Replacing side chains on a minibinder for a CENP-V/GFA protein

The starting design is a 73-residue minibinder that lays four strands and their loops against its target, a CENP-V/GFA domain-containing protein from Alphaproteobacteria.

Target sequence: MPIFHAKCPCGALSLEVDGDPLHNHSCTCTRCQRASGSALSHNVWFREGDVRIVSGDYSTWFPQGESTPEVMKAFCRICGGGGFSKSGDYFPGSVVIAGGTFADPAFPAPDHVHWWNNRPHWIGLAEAIERHGEG

Starting design: DEYKEVVRIIEVRDTSRDSGKSVVFYALQNKNGRILEVIVLNTEEKQREARKAMEKLAKELGISIEKRHIYHN

Folding the sequences together gives this model.
């Protein structure tokens, strides 16, 4: 049974996960690009009961969306790095952790990339990762 | 066997306003709210097949499927 450790850049926000991901994916939609500041996001879904905040205070932001459930974005109060998010209406009982915060070359790869047709023209991914152009 | 603990099935359809295409997810939960499984369906064919399977499961369990429709962007 794996235990994963995620930290913000300064180390003050630290999470421990005791359980396998529910869903491990990347997304290249434009919303995820803006939210991550990157060509793609890496979103790893875990059961909320498997995630523990080991240390740190975090700040929150609640993005507004049209028919969107309330999504809480959490990030380190000190360095701004992060983080995790929760959406009770979308996936009740789950927490999404940015995969880069594990900073582990052996961390499991995403199985899928969603909204691939929105990717910046210059990126590619390993062949094993299933691409979904419009989903 | 593995689905006998299921008391709640949630279907989430996530549709792009730009393309009109959707990803569909099913979350299966036990009585304590713990997610037992998440199923991700990226094509219409897989979505149709999964809907049939989930509807059959819901009928066998005597429950209804809770549906959510989210628009992406």
């Amino acid at each position: 049974m794996p235990i994963f450790h995620a930290k913000c850049p300064c180390g003050a926000l630290s999470l421990e996960v005791d359980g396998d991901p529910l869903h491990n994916h990347s997304c290249t939609c434009t919303r995820c690009q803006r939210a991550s500041g990157s060509a793609l996001s890496h979103n790893v879904w875990f059961r909320e009961g498997d995630v523990r905040i080991v240390s740190g205070d975090y700040s929150t932001w609640f993005p507004q969306g049209e028919s969107t459930p309330e999504v809480m974005k959490a990030f380190c109060r000190i360095c701004g790095g992060g983080g995790f998010s929760k959406s009770g209406d979308y996936f009740p009982g789950s927490v999404v952790i940015a995969g880069g915060t594990f900073a582990d070359p052996a961390f499991p790869a995403p199985d899928h990339v969603h909204w691939w047709n929105n990717r910046p023209h210059w990126i590619g991914l390993a062949e094993a990762i299933e691409r979904h152009g419009e989903g | 066997d593995e689905y006998k603990e299921v008391v709640r099935i949630i279907e989430v359809r996530d549709t792009s306003r730009d393309s009109g295409k959707s990803v569909v997810f099913y979350a299966l939960q036990n009585k304590n709210g713990r997610i037992l499984e998440v199923i991700v369906l990226n094509t219409e064919e897989k979505q149709r097949e999964a809907r049939k399977a989930m509807e059959k499961l819901a009928k066998e369990l005597g429950i209804s499927i809770e549906k959510r429709h989210i628009y992406h962007n």

The binder covers a target loop carrying Tyr90, Phe91 and Pro92, and also reaches a group of target histidines near Trp115. Every structure and outcome here is computed, and none has been tested in the lab. Each variant is built on the best design so far, called the reference, and compared with it. Replacements carry forward only when a variant becomes the reference.

What does R17A do in a binder loop? Result: predicted affinity is essentially unchanged. Alanine gives up the arginine's salt bridge to target Glu66, which suggests that this charge pair contributes little.

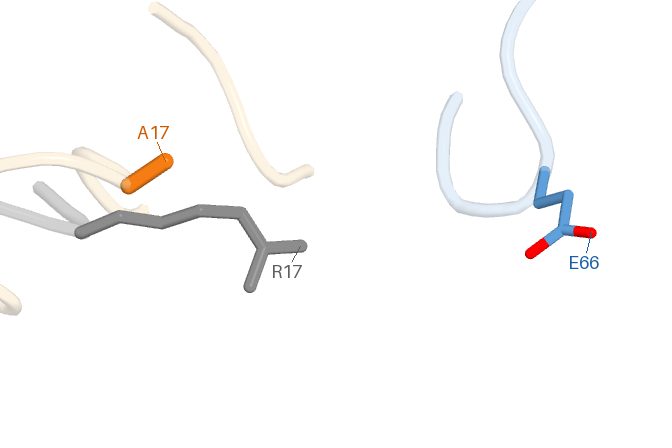
R17A beside target Glu66, with the old side chain gray, the new one orange and the target's residues blue. Throughout, dashed lines are the polar contacts of just the one model drawn; the text goes by what most predictions agree on, which may be fewer bonds.

What about R17N+H72K, in that loop and the fourth strand? Result: predicted binding stays about level. Binder Asn17 trades the salt bridge for contact with target Cys29 and Trp115, while Lys72 loses the histidine's contacts with those residues and target Arg31. The changes may offset each other.

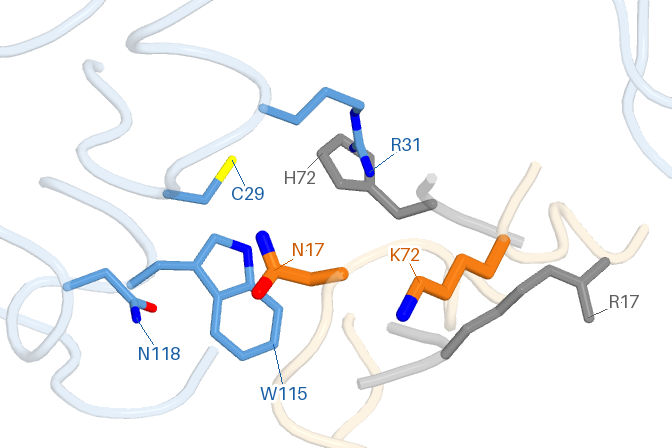
R17N+H72K near target Cys29, Arg31 and Trp115, with the old binder laid onto the new pose.

How does F25L fare in the second strand? Result: predicted affinity hardly moves. Leucine rests against target Phe91 as phenylalanine does, so a smaller hydrophobic side chain seems sufficient.

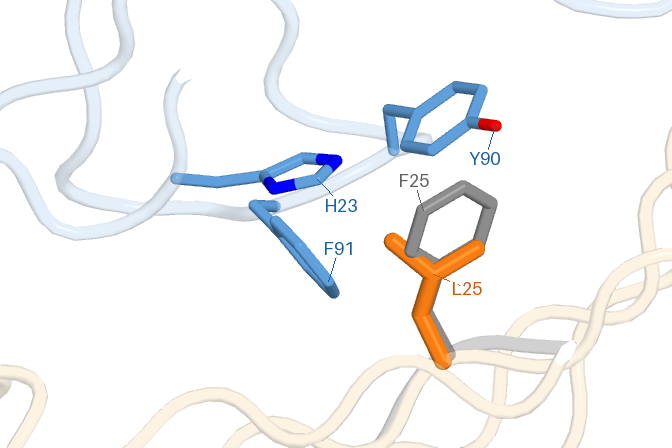
F25L with target His23, Tyr90 and Phe91.

What follows from S16L in the first strand? Result: binding is predicted to remain similar. Both serine and leucine touch target Trp115, while binder His72 loses contact with target Cys29 and Trp115. The added bulk brings no evident benefit.

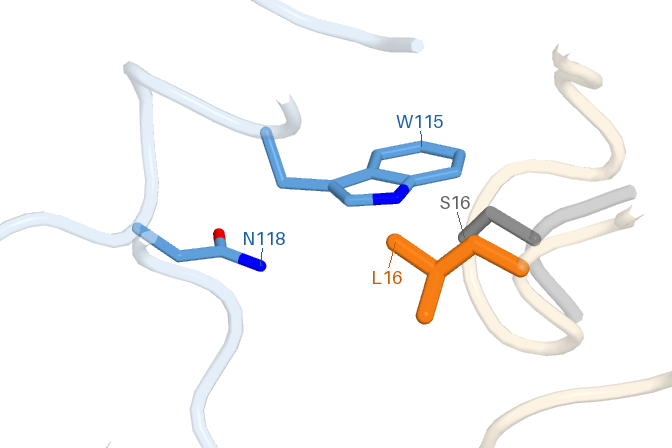
S16L beside target Trp115 and Asn118.

What happens with R17A+R68E, which removes two arginines? Result: predicted affinity falls. Binder Ala17 again lacks the salt bridge, but that replacement alone is neutral, which points to R68E or the combination. Binder position 68, in the fourth strand, only grazes target Asp89 with either side chain, though bringing two negative charges close could be unfavorable.

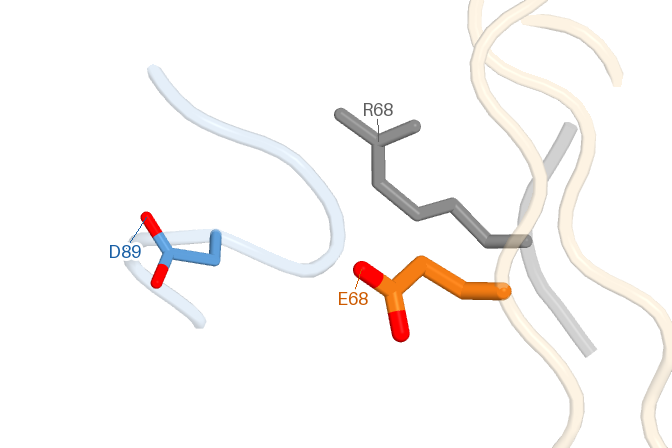
R68E next to target Asp89.

How does V40S affect the third strand's fit? Result: predicted affinity holds steady. Serine swaps valine's packing against target His23 for hydrogen bonds to target His23 and His112. Elsewhere, binder Asn42 loses its hydrogen bond to target His114, so gains and losses may balance.

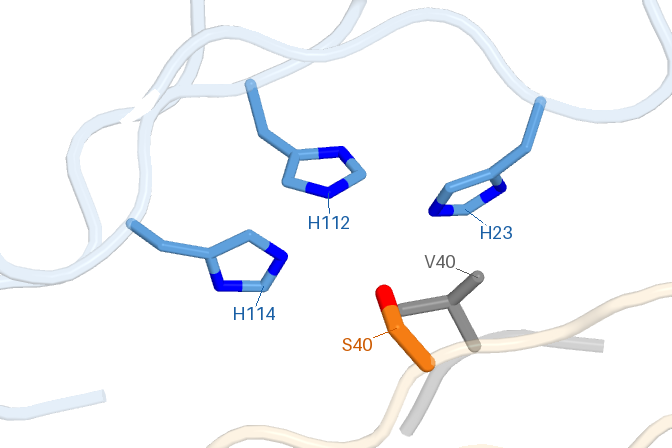
V40S among target His23, His112 and His114.

What does D14P+F25D do to the first two strands' hold? Result: there is little change in predicted binding. Binder position 14 stays marginal to the interface, while Asp25 keeps contact with target Phe91 and hydrogen bonds to target Tyr90. In this setting, binder position 25 accepts even a charged side chain.

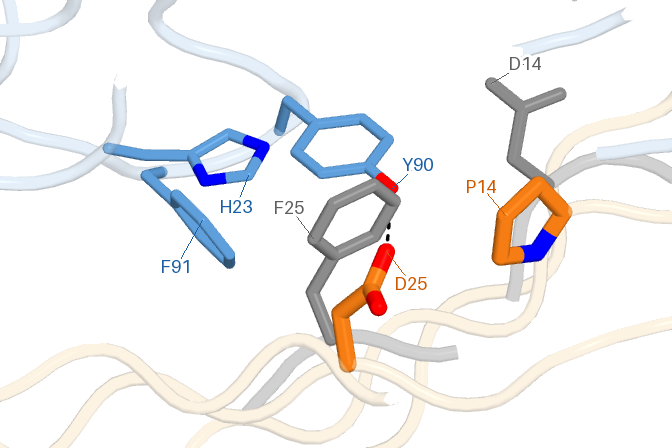
D14P+F25D with target His23, Tyr90 and Phe91.

What about N42Y, in the loop after the third strand? Result: the replacement is predicted to strengthen binding, and this variant becomes the reference. Asparagine hydrogen bonds to target His114 and His132. Tyrosine keeps the first bond and lies against target His112, His114 and His132. Its broad ring probably fits this histidine cluster better than a small amide does.

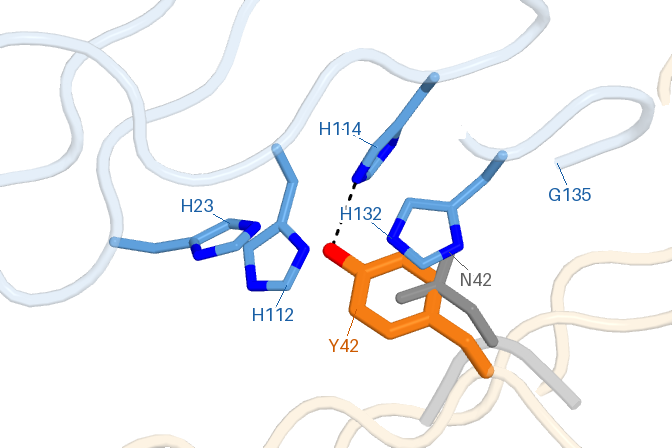
N42Y among target His112, His114 and His132.

How does Q29F fare in the second strand? Result: predicted affinity rises, and Q29F joins N42Y in the reference. Glutamine's hydrogen bond to the backbone of target Pro92 gives way to phenylalanine packing against that residue. Aromatic rings often pair well with proline, a plausible source of the gain.

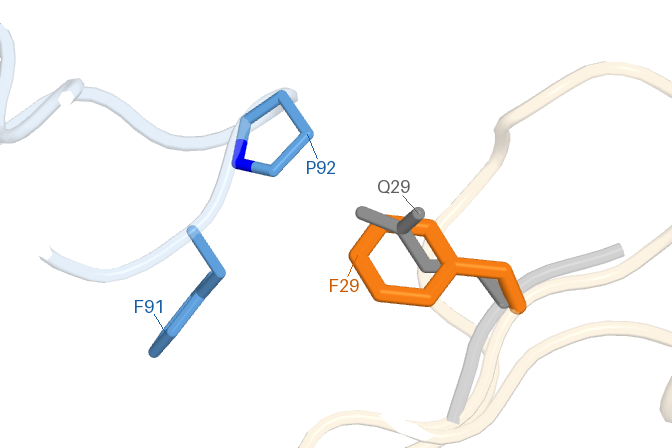
Q29F beside target Phe91 and Pro92.

What happens when Y42Q puts an amide back in the loop? Result: predicted binding weakens, so the reference keeps its tyrosine. Glutamine touches and hydrogen bonds to target His114 and His132 but misses target His112. With both amides trailing tyrosine, ring packing appears to matter more here than an extra hydrogen bond.

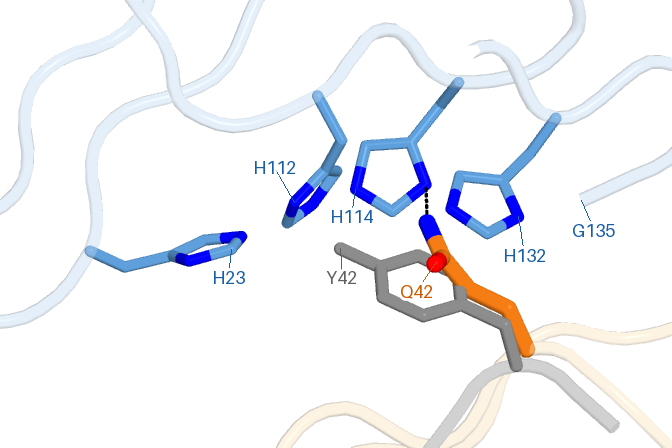
Y42Q among target His112, His114 and His132.

What comes of A27F+I35V, in the second strand and the following loop? Result: the pair is predicted to strengthen binding, and both enter the reference. Binder Ala27 has no lasting contact in the previous reference, whereas Phe27 reaches target Trp45, Phe91 and Pro92. Binder Val35 keeps isoleucine's contact with target Leu22 and backbone hydrogen bond to target Arg47, while touching target Gly93 instead of Ser94. Filling hydrophobic space is a likely explanation, but neither replacement is tested alone.

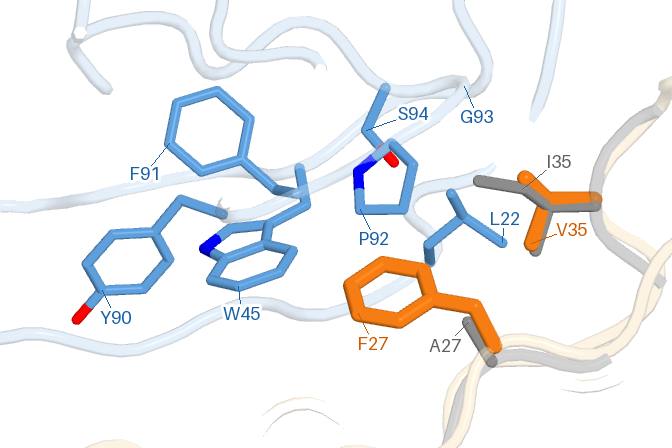
A27F+I35V with target Leu22, Trp45, Phe91 and Pro92.

And K21R+H72F, in the second and fourth strands? Result: predicted affinity is about the same, and the reference stands. Binder Arg21 preserves lysine's salt bridge to target Glu134 and adds packing there. Binder Phe72 meets target Tyr90, whereas histidine only brushes target Trp115. The contacts do not explain why this extra packing yields nothing.

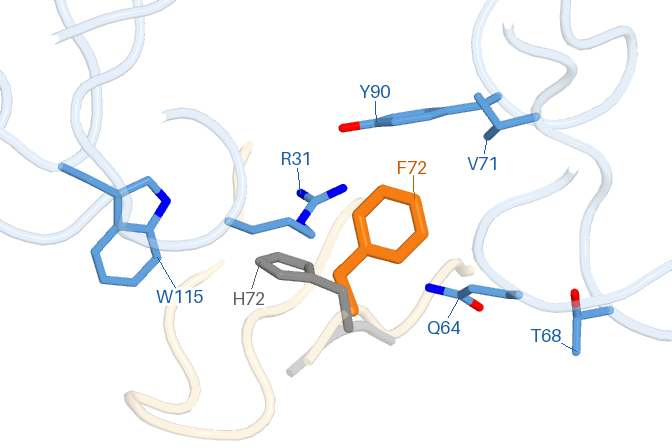
H72F with nearby target residues, including Arg31, Tyr90 and Trp115.

What does F27P+L36V do in the middle strands? Result: predicted affinity falls sharply. Binder Pro27 loses the packing against target Trp45 and Phe91 and scarcely reaches target Pro92, while binder position 36 keeps its backbone hydrogen bond to target Arg47. Proline also lacks the backbone NH used in strand pairing, making it the likelier cause, although the two replacements are not separated.

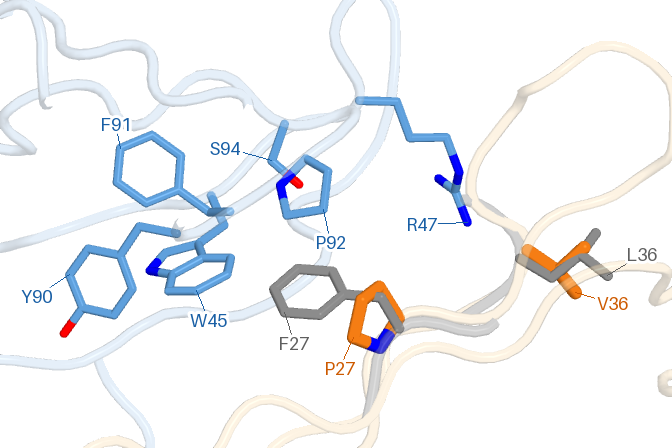
F27P+L36V with target Trp45, Arg47, Phe91 and Pro92.

How does V23I+I70F fare in the second and fourth strands? Result: predicted binding strengthens, making this variant the reference. Binder Val23 touches only target Gly135 in the previous reference, and isoleucine adds target His114 and Trp115. Binder Phe70 retains contact with target Pro69 and Tyr90 and extends to target Thr68 and Asp89. Both larger side chains seem to cover more surface, and their separate shares are unknown.

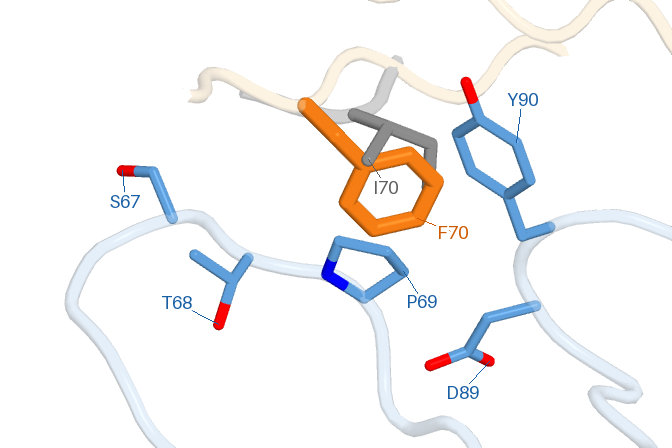
I70F beside target Thr68, Pro69, Asp89 and Tyr90.

What about R34Y, in the loop between the middle strands? Result: it is predicted to weaken binding. The binder's arginine leans against target Arg47, despite their like charges, and forms a salt bridge with target Asp50. Tyrosine sustains neither contact, which probably costs more than relieving the repulsion saves.

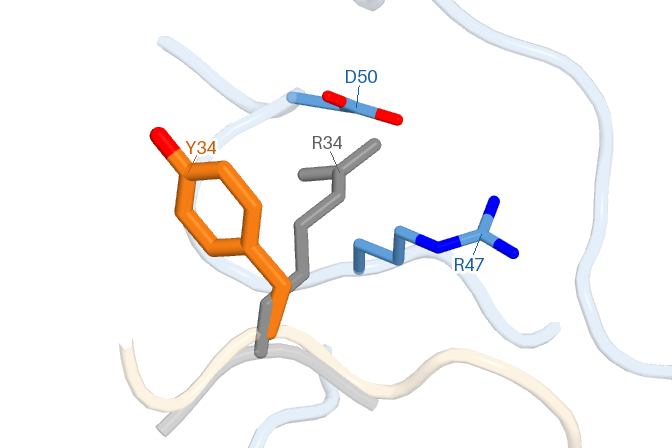
R34Y near target Arg47 and Asp50.

What follows from I10Q+V35N, in the first strand and that same loop? Result: predicted affinity drops steeply. Binder Gln10 still touches target Pro92. Binder Asn35 keeps its contacts with target Leu22 and Arg47, loses target Gly93 and adds a hydrogen bond to the target's Pro92 backbone. Binder Arg68 also loses hydrogen bonds to the target backbone at Gly88 and Asp89. Burying polar amides against nonpolar surface may be costly, but the loss cannot be assigned to either replacement.

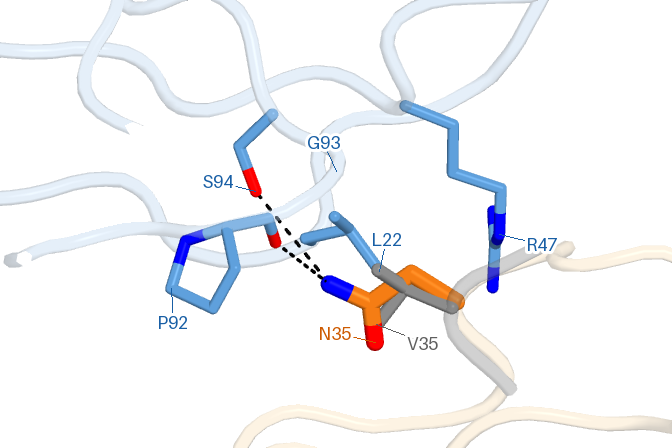
V35N with target Leu22, Arg47, Pro92 and Gly93.

The best design overall carries V23I+A27F+Q29F+I35V+N42Y+I70F. It is predicted to bind far more strongly than the start, with a confidently modelled interface.

Final design: DEYKEVVRIIEVRDTSRDSGKSIVFYFLFNKNGRVLEVIVLYTEEKQREARKAMEKLAKELGISIEKRHFYHN

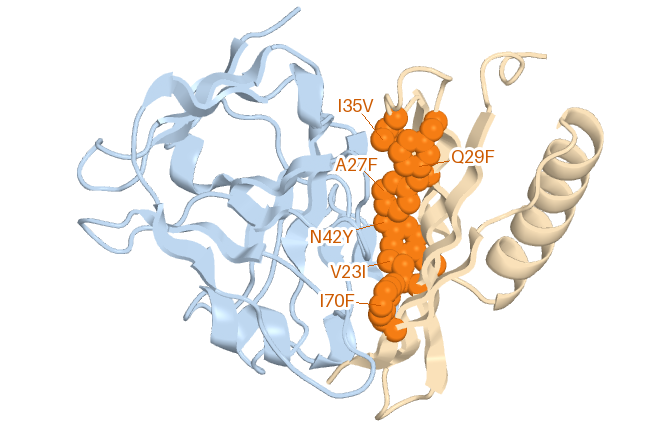
The final complex, with the target pale blue, the binder pale orange and the side chains that differ from the start as orange spheres.

Against this target, the predictions favor well-placed aromatic rings. They favor phenylalanine at binder positions 27 and 29, around target Trp45, Phe91 and Pro92, and at binder position 70, against target Pro69 and Tyr90. Tyrosine suits binder position 42, facing the target's histidines. The evidence is most direct for positions 29 and 42, which are changed singly. Around these rings, the favored binder has branched hydrophobic side chains at positions 10, 23 and 35, with arginines at 34 and 68 near target Asp50 and Asp89.

Binder positions 16, 17, 25, 40 and 72 appear tolerant of the replacements tried. The predictions argue against an amide at 42 or tyrosine at 34 and, from paired replacements, against proline at 27, glutamate at 68, and polar side chains at 10 and 35 together.